# Mutating a minibinder against a Nocardia BFN domain-containing protein

Target, a BFN domain-containing protein from Nocardia (possibly a single domain of it): MREVHVVGIRVSDEQAAGEEPKSRAVLMLREALGARRYVPVAIGNAEATAVVLEQEGVTPVEPLTHDLINNLLVALGHPLLEVQISDYRDGTFKSDLIFHGALRVPARVSDAVNVAMRARAPIYVDEQVLDEVALVERSETEG

Starting minibinder, 66 residues: GRSIRTLARFEPESKDEDGKEKRTYLVFRLEWDDDKLRVRQYLKTKVGDDEKEELLHDLTLPVKPR

Folding the sequences together gives this model.
């Protein structure tokens, strides 16, 4: 398993078999060490907004969904320990929330990453997933 | 006070069928108005001088003033 960090959100065009191409929000993860490869993950618009809100340090007066999930985990005494992205099949990533006692709860990567950001929990990607999907270089975007 | 922060993210998709570059942007506009934040997510497509916007997500939430 290799640790990755959230870089941010990009846009890309995505084609699914038999569907029209459309632009998608893409969550960009990057290896913390080593080759510093990127893992691109297509995500939904609401999940992309949640990433941006956390990156910008926005603290809503009332918790949004991913804030609420993290607040519940802490309140129940089961804080998130880490996220593991363990497989990639047919355009779909498999990820799990990891808790004390090796407890695993499956989640979409977009939700798992959003909760991990709020929990400040590390995110890991299996090396086989990196070998399959990772990008070595990308253009930098400045806003 | 009111403040605005605009974040633009793009992956250029070069299309030169008519000799013009096509660029697609995912834009987040964050507008603080004292105790409220409005976040709008847009898909912007620019082909030559032509520009289109599509609103993808629009969220208003109470926040502490900036």
């Amino acid at each position: 398993m290799r640790e990755v960090h959230v870089v941010g959100i990009r846009v890309s065009d995505e084609q699914a078999a038999g569907e029209e191409p459309k632009s998608r929000a893409v969550l960009m993860l990057r290896e913390a060490l080593g080759a510093r490869r990127y893992v691109p993950v297509a995500i939904g618009n609401a999940e992309a907004t949640a990433v941006v809100l956390e990156q910008e340090g926005v603290t809503p007066v009332e918790p949004l969904t991913h804030d609420l999930i993290n607040n519940l985990l802490v309140a129940l005494g089961h804080p998130l320990l880490e996220v593991q992205i363990s497989d990639y099949r047919d355009g779909t990533f498999k990820s799990d929330l990891i808790f004390h006692g090796a407890l695993r709860v499956p989640a979409r990567v977009s939700d798992a990453v959003n909760v991990a950001m709020r929990a400040r929990a590390p995110i890991y990607v299996d090396e086989q997933v990196l070998d399959e999907v990772a990008l070595v270089e990308r253009s930098e975007t400045e806003g | 006070g009111r403040s605005i922060r605009t974040l633009a993210r793009f992956e250029p998709e070069s299309k030169d069928e008519d000799g013009k570059e096509k660029r697609t942007y995912l834009v987040f506009r964050l507008e603080w108005d004292d105790d409220k934040l409005r976040v709008r997510q847009y898909l912007k497509t620019k082909v030559g001088d032509d520009e289109k916007e599509e609103l993808l997500h629009d969220l208003t939430l109470p926040v502490k003033p900036r």

The target site combined a helical face, from Asn45 through Thr49 and Val52 to Glu56, with strand residues Ile9 to Val11 and Ala25. Loops bordered it, including Ser12 and Asp13 and the stretch from Val58 to Leu64. The binder met this surface with its strands and a loop. Every structure and binding effect described here was computed, not measured.

## Arg5Tyr, Ala8His, Phe28Tyr and Leu56Tyr

This mutant came out behind the starting design in the prediction. Binder Tyr5 replaced a salt bridge to target Glu56 with a hydrogen bond. Tyr28 hydrogen-bonded to target Thr49 but gave up the phenylalanine's packing on Ile9 and Ala48. His8 reached target Glu140, Tyr56 only grazed target Asn45, and binder Gln41 lost its hydrogen bonds. The new polar contacts may not have repaid those losses.

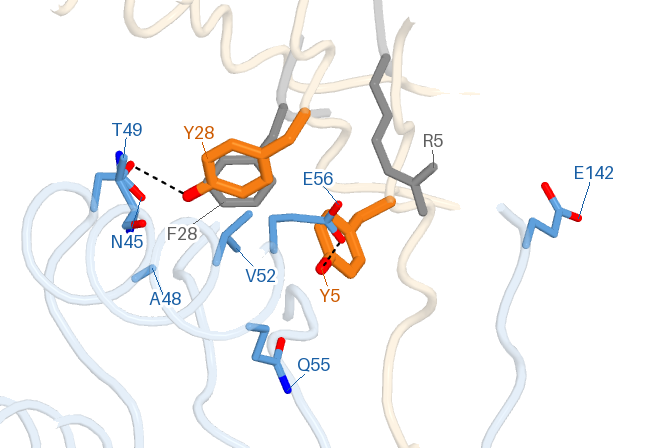
Phe28Tyr and Arg5Tyr are shown near target Thr49, Val52 and Glu56, with old side chains gray, new ones orange and target residues blue. The close-ups each come from a single predicted structure, whose polar contacts are dashed; the text goes by what most predictions agree on, which may be fewer bonds.

## Glu13Asp

Predicted binding was stronger with Glu13Asp, which became the running best. Neither acid at this strand position held a steady contact with the target. Nearby, binder Ala8 and Phe10 gained backbone hydrogen bonds to target Val11, although binder Thr24 lost its packing there. The benefit may have been indirect, through better pairing with the target's strand.

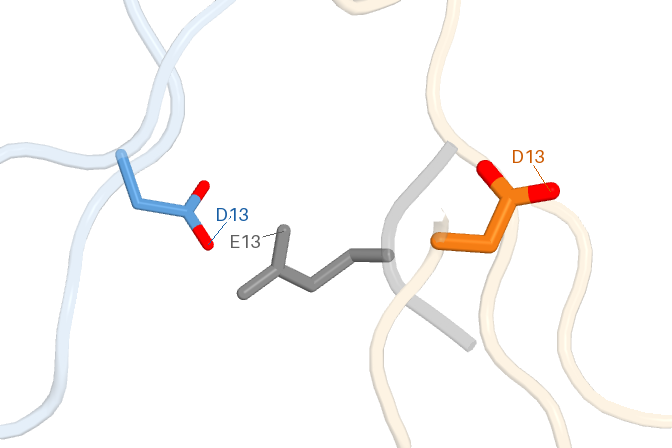
Binder mutation Glu13Asp is shown with the target's own Asp13.

## Leu59Phe

Computed binding went down with Leu59Phe. The leucine had only brushed target Thr49, Leu53 and Leu64, whereas the ring packed on Thr49. Binder Val39 lost that same threonine, and binder Leu56 lost target Asn45. The ring may have displaced useful neighbors, at a cost that new contacts with target Thr59 did not offset.

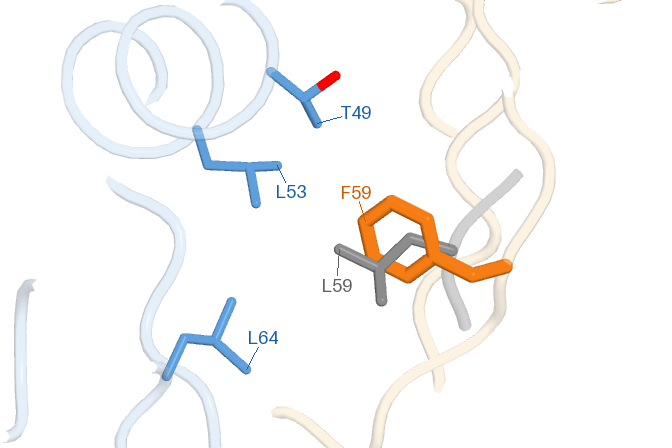
Leu59Phe is shown with target Thr49, Leu53 and Leu64.

## Glu11Lys and Gln41Lys

The double lysine mutant was far less likely to bind, by the model. Binder Glu11 had hydrogen-bonded to target Ser12, and binder Gln41 to Thr49 and the backbone of Asn45. Both lysines made only glancing contact, and binder Arg9 lost its salt bridge to target Asp13. Long, charged side chains apparently substituted poorly, though their separate effects were unresolved.

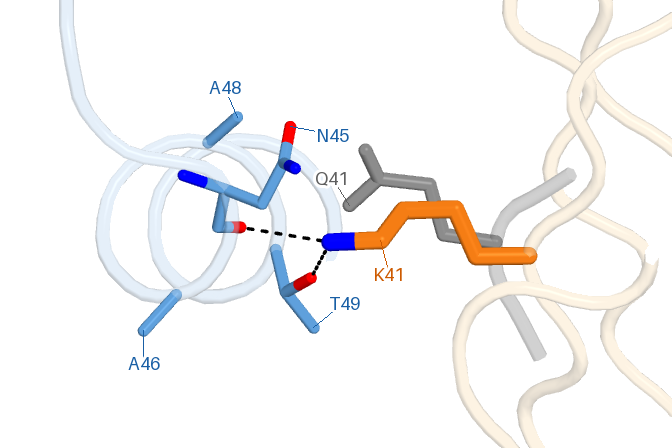
Gln41Lys is shown with target Asn45, Ala46, Ala48 and Thr49.

## Glu17Asp, Tyr25Arg, Phe28Ile and Gln41Ala

These mutations were far inferior by the score, and the binder could not be placed reliably. Binder positions 17 and 25 had been peripheral, but Phe28 and Gln41 had together covered the target helix from Asn45 to Val52. Shrinking both was a plausible cause.

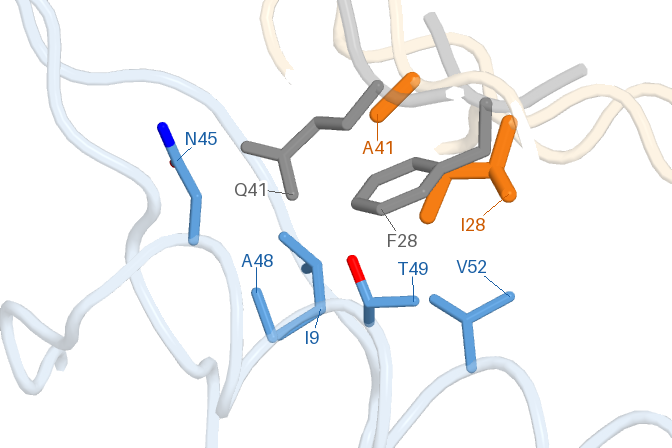
Phe28Ile and Gln41Ala are shown with target Ile9, Asn45, Ala48, Thr49 and Val52.

## Ala8Tyr, Phe28Tyr, Gln41Tyr and Leu61Phe

Predicted binding was much weaker for this aromatic set, with no dependable docking arrangement. Binder Ala8 had paired with the backbone of target Val11, Phe28 and Gln41 had rested on the helix, and Leu61 on target Pro60 and Leu64. Enlarging them all may have crowded the interface, but no single mutation could be blamed.

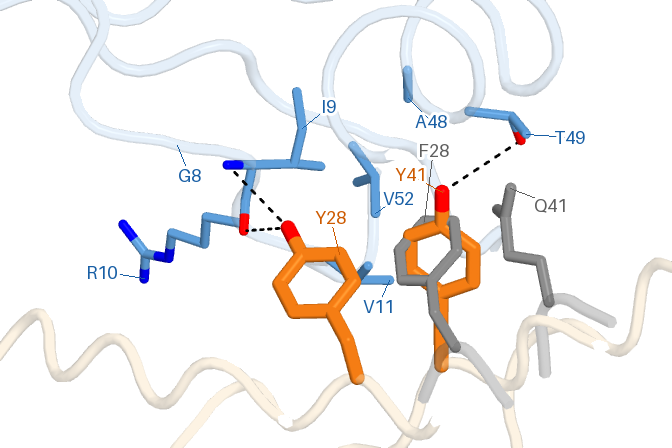
Phe28Tyr and Gln41Tyr are shown with target Ile9, Val11, Ala48, Thr49 and Val52.

## Leu61Ala

Leu61Ala left computed binding about level, and the running best stayed. The alanine still touched target Pro60 but no longer reached Leu64, while binder Thr24 regained target Val11. The leucine's extra reach seemed to contribute little.

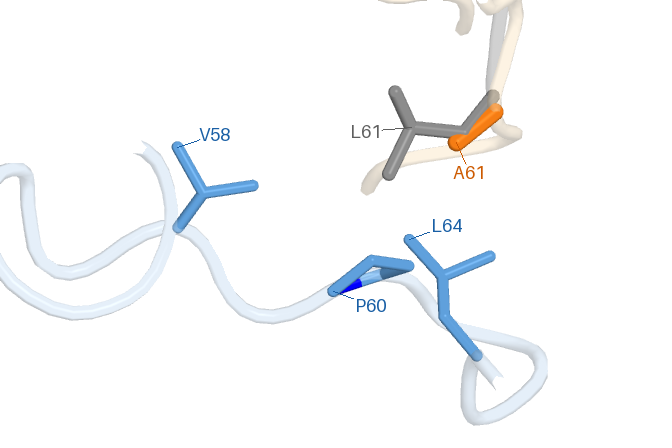
Leu61Ala is shown with target Val58, Pro60 and Leu64.

## Arg9Ala, Glu11Pro, Leu30Met and Leu43Ala

This mutant fell behind in the prediction. Binder Ala9 lacked the salt bridge to target Asp13, Pro11 lost the hydrogen bond to target Ser12, and Ala43 scarcely reached target Ser23. Met30 packed on target Glu56 as leucine had. Binder Lys22 took up a salt bridge to target Asp13, but the thinner coverage of the target's loops probably outweighed it.

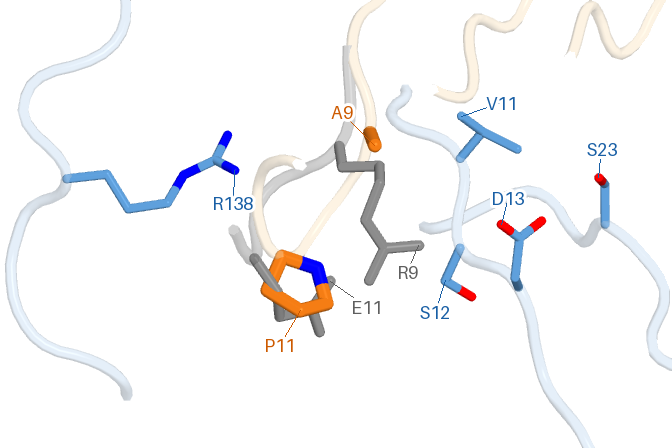
Arg9Ala and Glu11Pro are shown with target Val11, Ser12 and Asp13.

## Gln41Pro

Gln41Pro alone made the binder far less likely to bind, by the model, and left its placement uncertain. Proline could not offer the glutamine's hydrogen bonds to target Asn45 and Thr49. It also lacks a backbone NH and fits poorly within a strand, so it may have disturbed the binder's sheet.

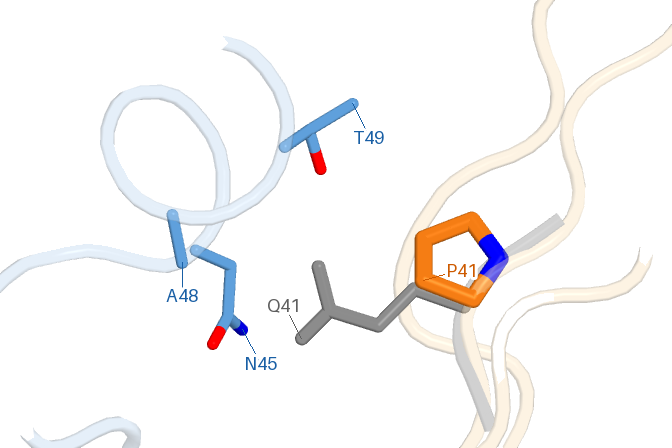
Gln41Pro is shown with target Asn45, Ala48 and Thr49.

## Arg9Met, Phe10Ser, Glu11Tyr and Leu61Phe

Computed binding went up, and all four mutations entered the running best. Binder Phe61 kept target Pro60 and Leu64 and added Leu53 and Val58, filling out a hydrophobic patch. Tyr11 traded a hydrogen bond for packing along target Val11, Ser12 and Asp13. Met9 lay against target Arg10, giving up the salt bridge to Asp13. Ser10 shed the phenylalanine's packing on target Met28, Tyr38 and Leu135, and the backbone hydrogen bonds to Val11 disappeared. Broader packing at positions 11 and 61 may have compensated, but neither mutation was tested alone.

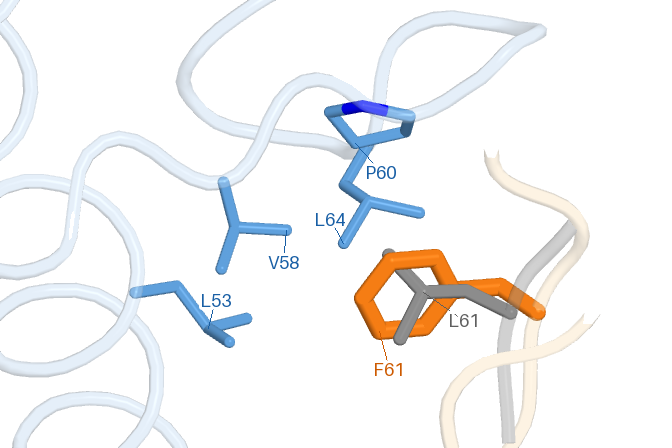
Leu61Phe is shown with target Leu53, Val58, Pro60 and Leu64.

## Leu26Phe and Leu43Met

The pair was far inferior by the score and yielded no trustworthy complex. Binder Leu26 had packed on target Val11 and Ala25, and Leu43 on target Arg24. A rigid ring or a longer, unbranched chain may have fitted this surface poorly.

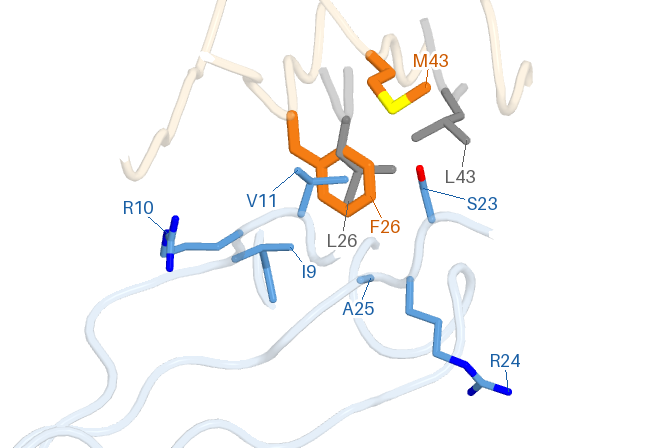
Leu26Phe and Leu43Met are shown with target Val11, Ser23, Arg24 and Ala25.

## Pro12Ile and Gln41Leu

This mutant came out ahead in the prediction and became the running best. Binder Pro12 had made no steady contact, whereas isoleucine, well suited to a strand, packed on target Val11 and Asp13. Binder Tyr11 moved off target Val11 and Ser12. Leu41 stayed against target Asn45 without the glutamine's hydrogen bonds, so those bonds were dispensable here. The gain could have come from either mutation or both.

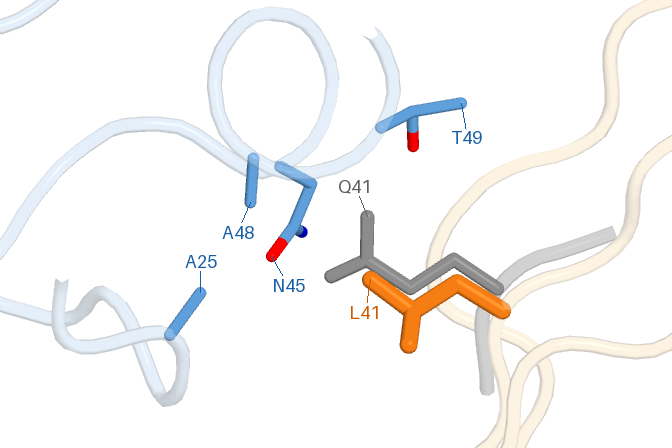
Gln41Leu is shown with target Ala25, Asn45, Ala48 and Thr49.

## Arg5Phe, Ile12Tyr, Leu26Met and Phe61Leu

Predicted binding was far weaker for this combination, which had no reliable pose. It removed binder Arg5's salt bridge to target Glu56, altered both Ile12 and Leu26 against target Val11, and shrank the side chain on the Leu53 and Val58 patch. Any of these could have contributed.

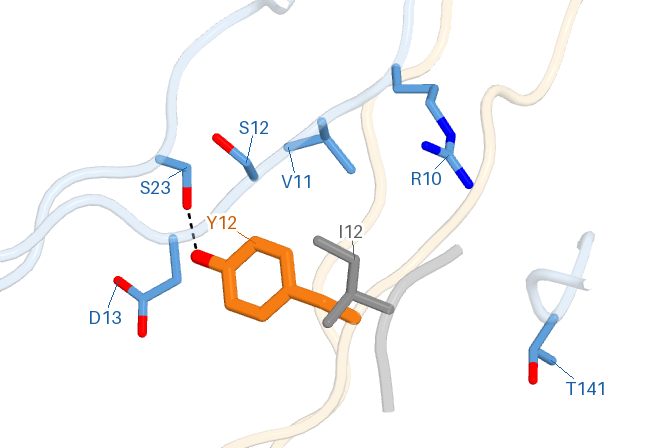
Ile12Tyr is shown with target Arg10, Val11, Ser12 and Asp13.

## Arg23Glu and Phe28Arg

Computed binding dropped sharply with these mutations, and the binder's position became uncertain. Binder Arg23 had no steady target contact, while Phe28 had covered target Ile9, Ala48, Thr49 and Val52. Placing a charge on that largely nonpolar patch was the likelier cause.

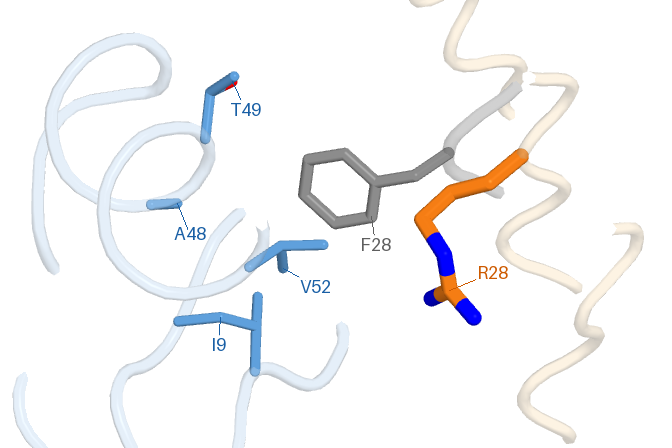
Phe28Arg is shown with target Ile9, Ala48, Thr49 and Val52, the mutant overlaid on the earlier design's pose.

## Leu30Phe

Leu30Phe was about as likely to bind as the running best, by the model, and was not kept. The side chain moved its packing from target Glu56 to Val52, while binder Phe28 lost target Ala48 and binder Val39 lost Thr49. The ring seemed merely to redistribute contact.

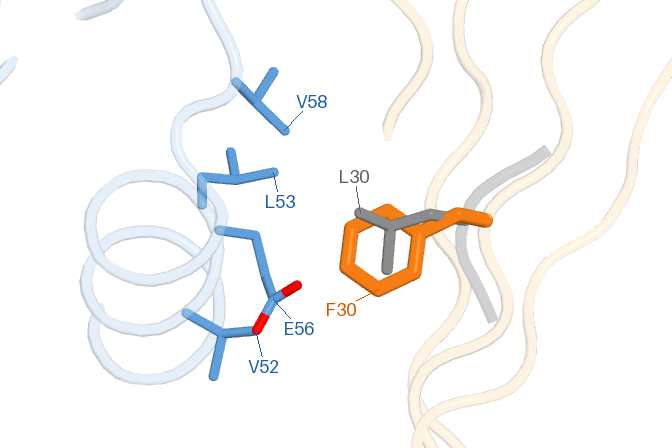
Leu30Phe is shown with target Val52, Leu53, Glu56 and Val58.

## Leu7Tyr and Asp13Ser

This mutant came out far behind in the prediction. Binder Tyr7 kept the packing on target Glu56 and added a hydrogen bond, and binder position 13 still had no steady contact. The contacts did not explain the loss, although Glu13Asp had already shown that position 13 could matter without them.

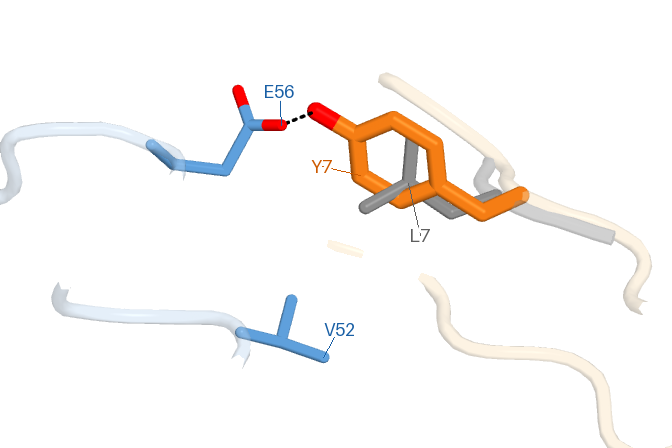
Leu7Tyr is shown with target Val52 and Glu56.

## Leu41Phe

Leu41Phe was inferior by the score. The ring reached beyond target Asn45 to Ala25 and Ala48, but binder Phe28 lost Ala48, Val39 lost Thr49 and Met9 lost Ile9. As at position 59, extra bulk appeared to come at the neighbors' expense.

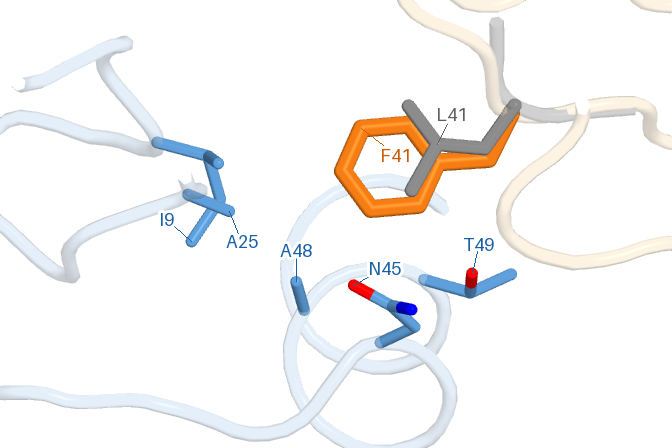
Leu41Phe is shown with target Ile9, Ala25, Asn45, Ala48 and Thr49.

## The final design

The best design overall carried Arg9Met, Phe10Ser, Glu11Tyr, Pro12Ile, Glu13Asp, Gln41Leu and Leu61Phe. Its predicted binding was far stronger than that of the start, and its interface was modelled with confidence. In the rebuilt loop, binder Met9 packed on target Ile9, while Ser10 and Tyr11 hydrogen-bonded to target Arg138 and the backbone of Thr141, respectively.

Final sequence: GRSIRTLAMSYIDSKDEDGKEKRTYLVFRLEWDDDKLRVRLYLKTKVGDDEKEELLHDLTFPVKPR

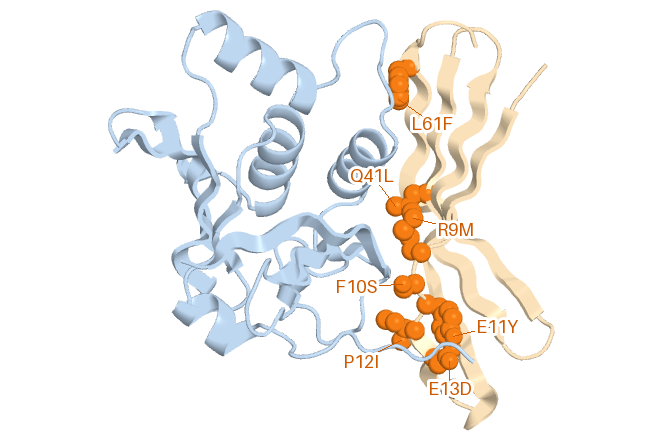
The whole final complex is shown with the target pale blue, the binder pale orange and side chains that differ from the start as orange spheres.

## What this target wants

The predictions favored a mostly hydrophobic binder face. At its center, Phe28 covered target Ile9, Ala48, Thr49 and Val52. Every mutant that replaced it fared worse, though always with other mutations present. Beside it, position 41 suited a medium-sized, uncharged side chain against target Asn45, either leucine or glutamine.

The favored design placed branched aliphatic residues, Ile12 and Leu26, on target Val11. It also set an aromatic ring at position 61 against target Leu53, Val58, Pro60 and Leu64. At the edges, binder Arg5 formed a salt bridge with target Glu56, and binder Pro62 kept a backbone hydrogen bond with target Val61. Aspartate was preferred to glutamate at binder position 13 despite making no steady contact.

The predictions argued against proline at position 41, against phenylalanine at 41 or 59 and, less directly, against positive charge at 28 or 41. Added hydrogen bonds did not by themselves signal stronger predicted binding, and a larger side chain brought no gain when its neighbors lost their hold on the target helix.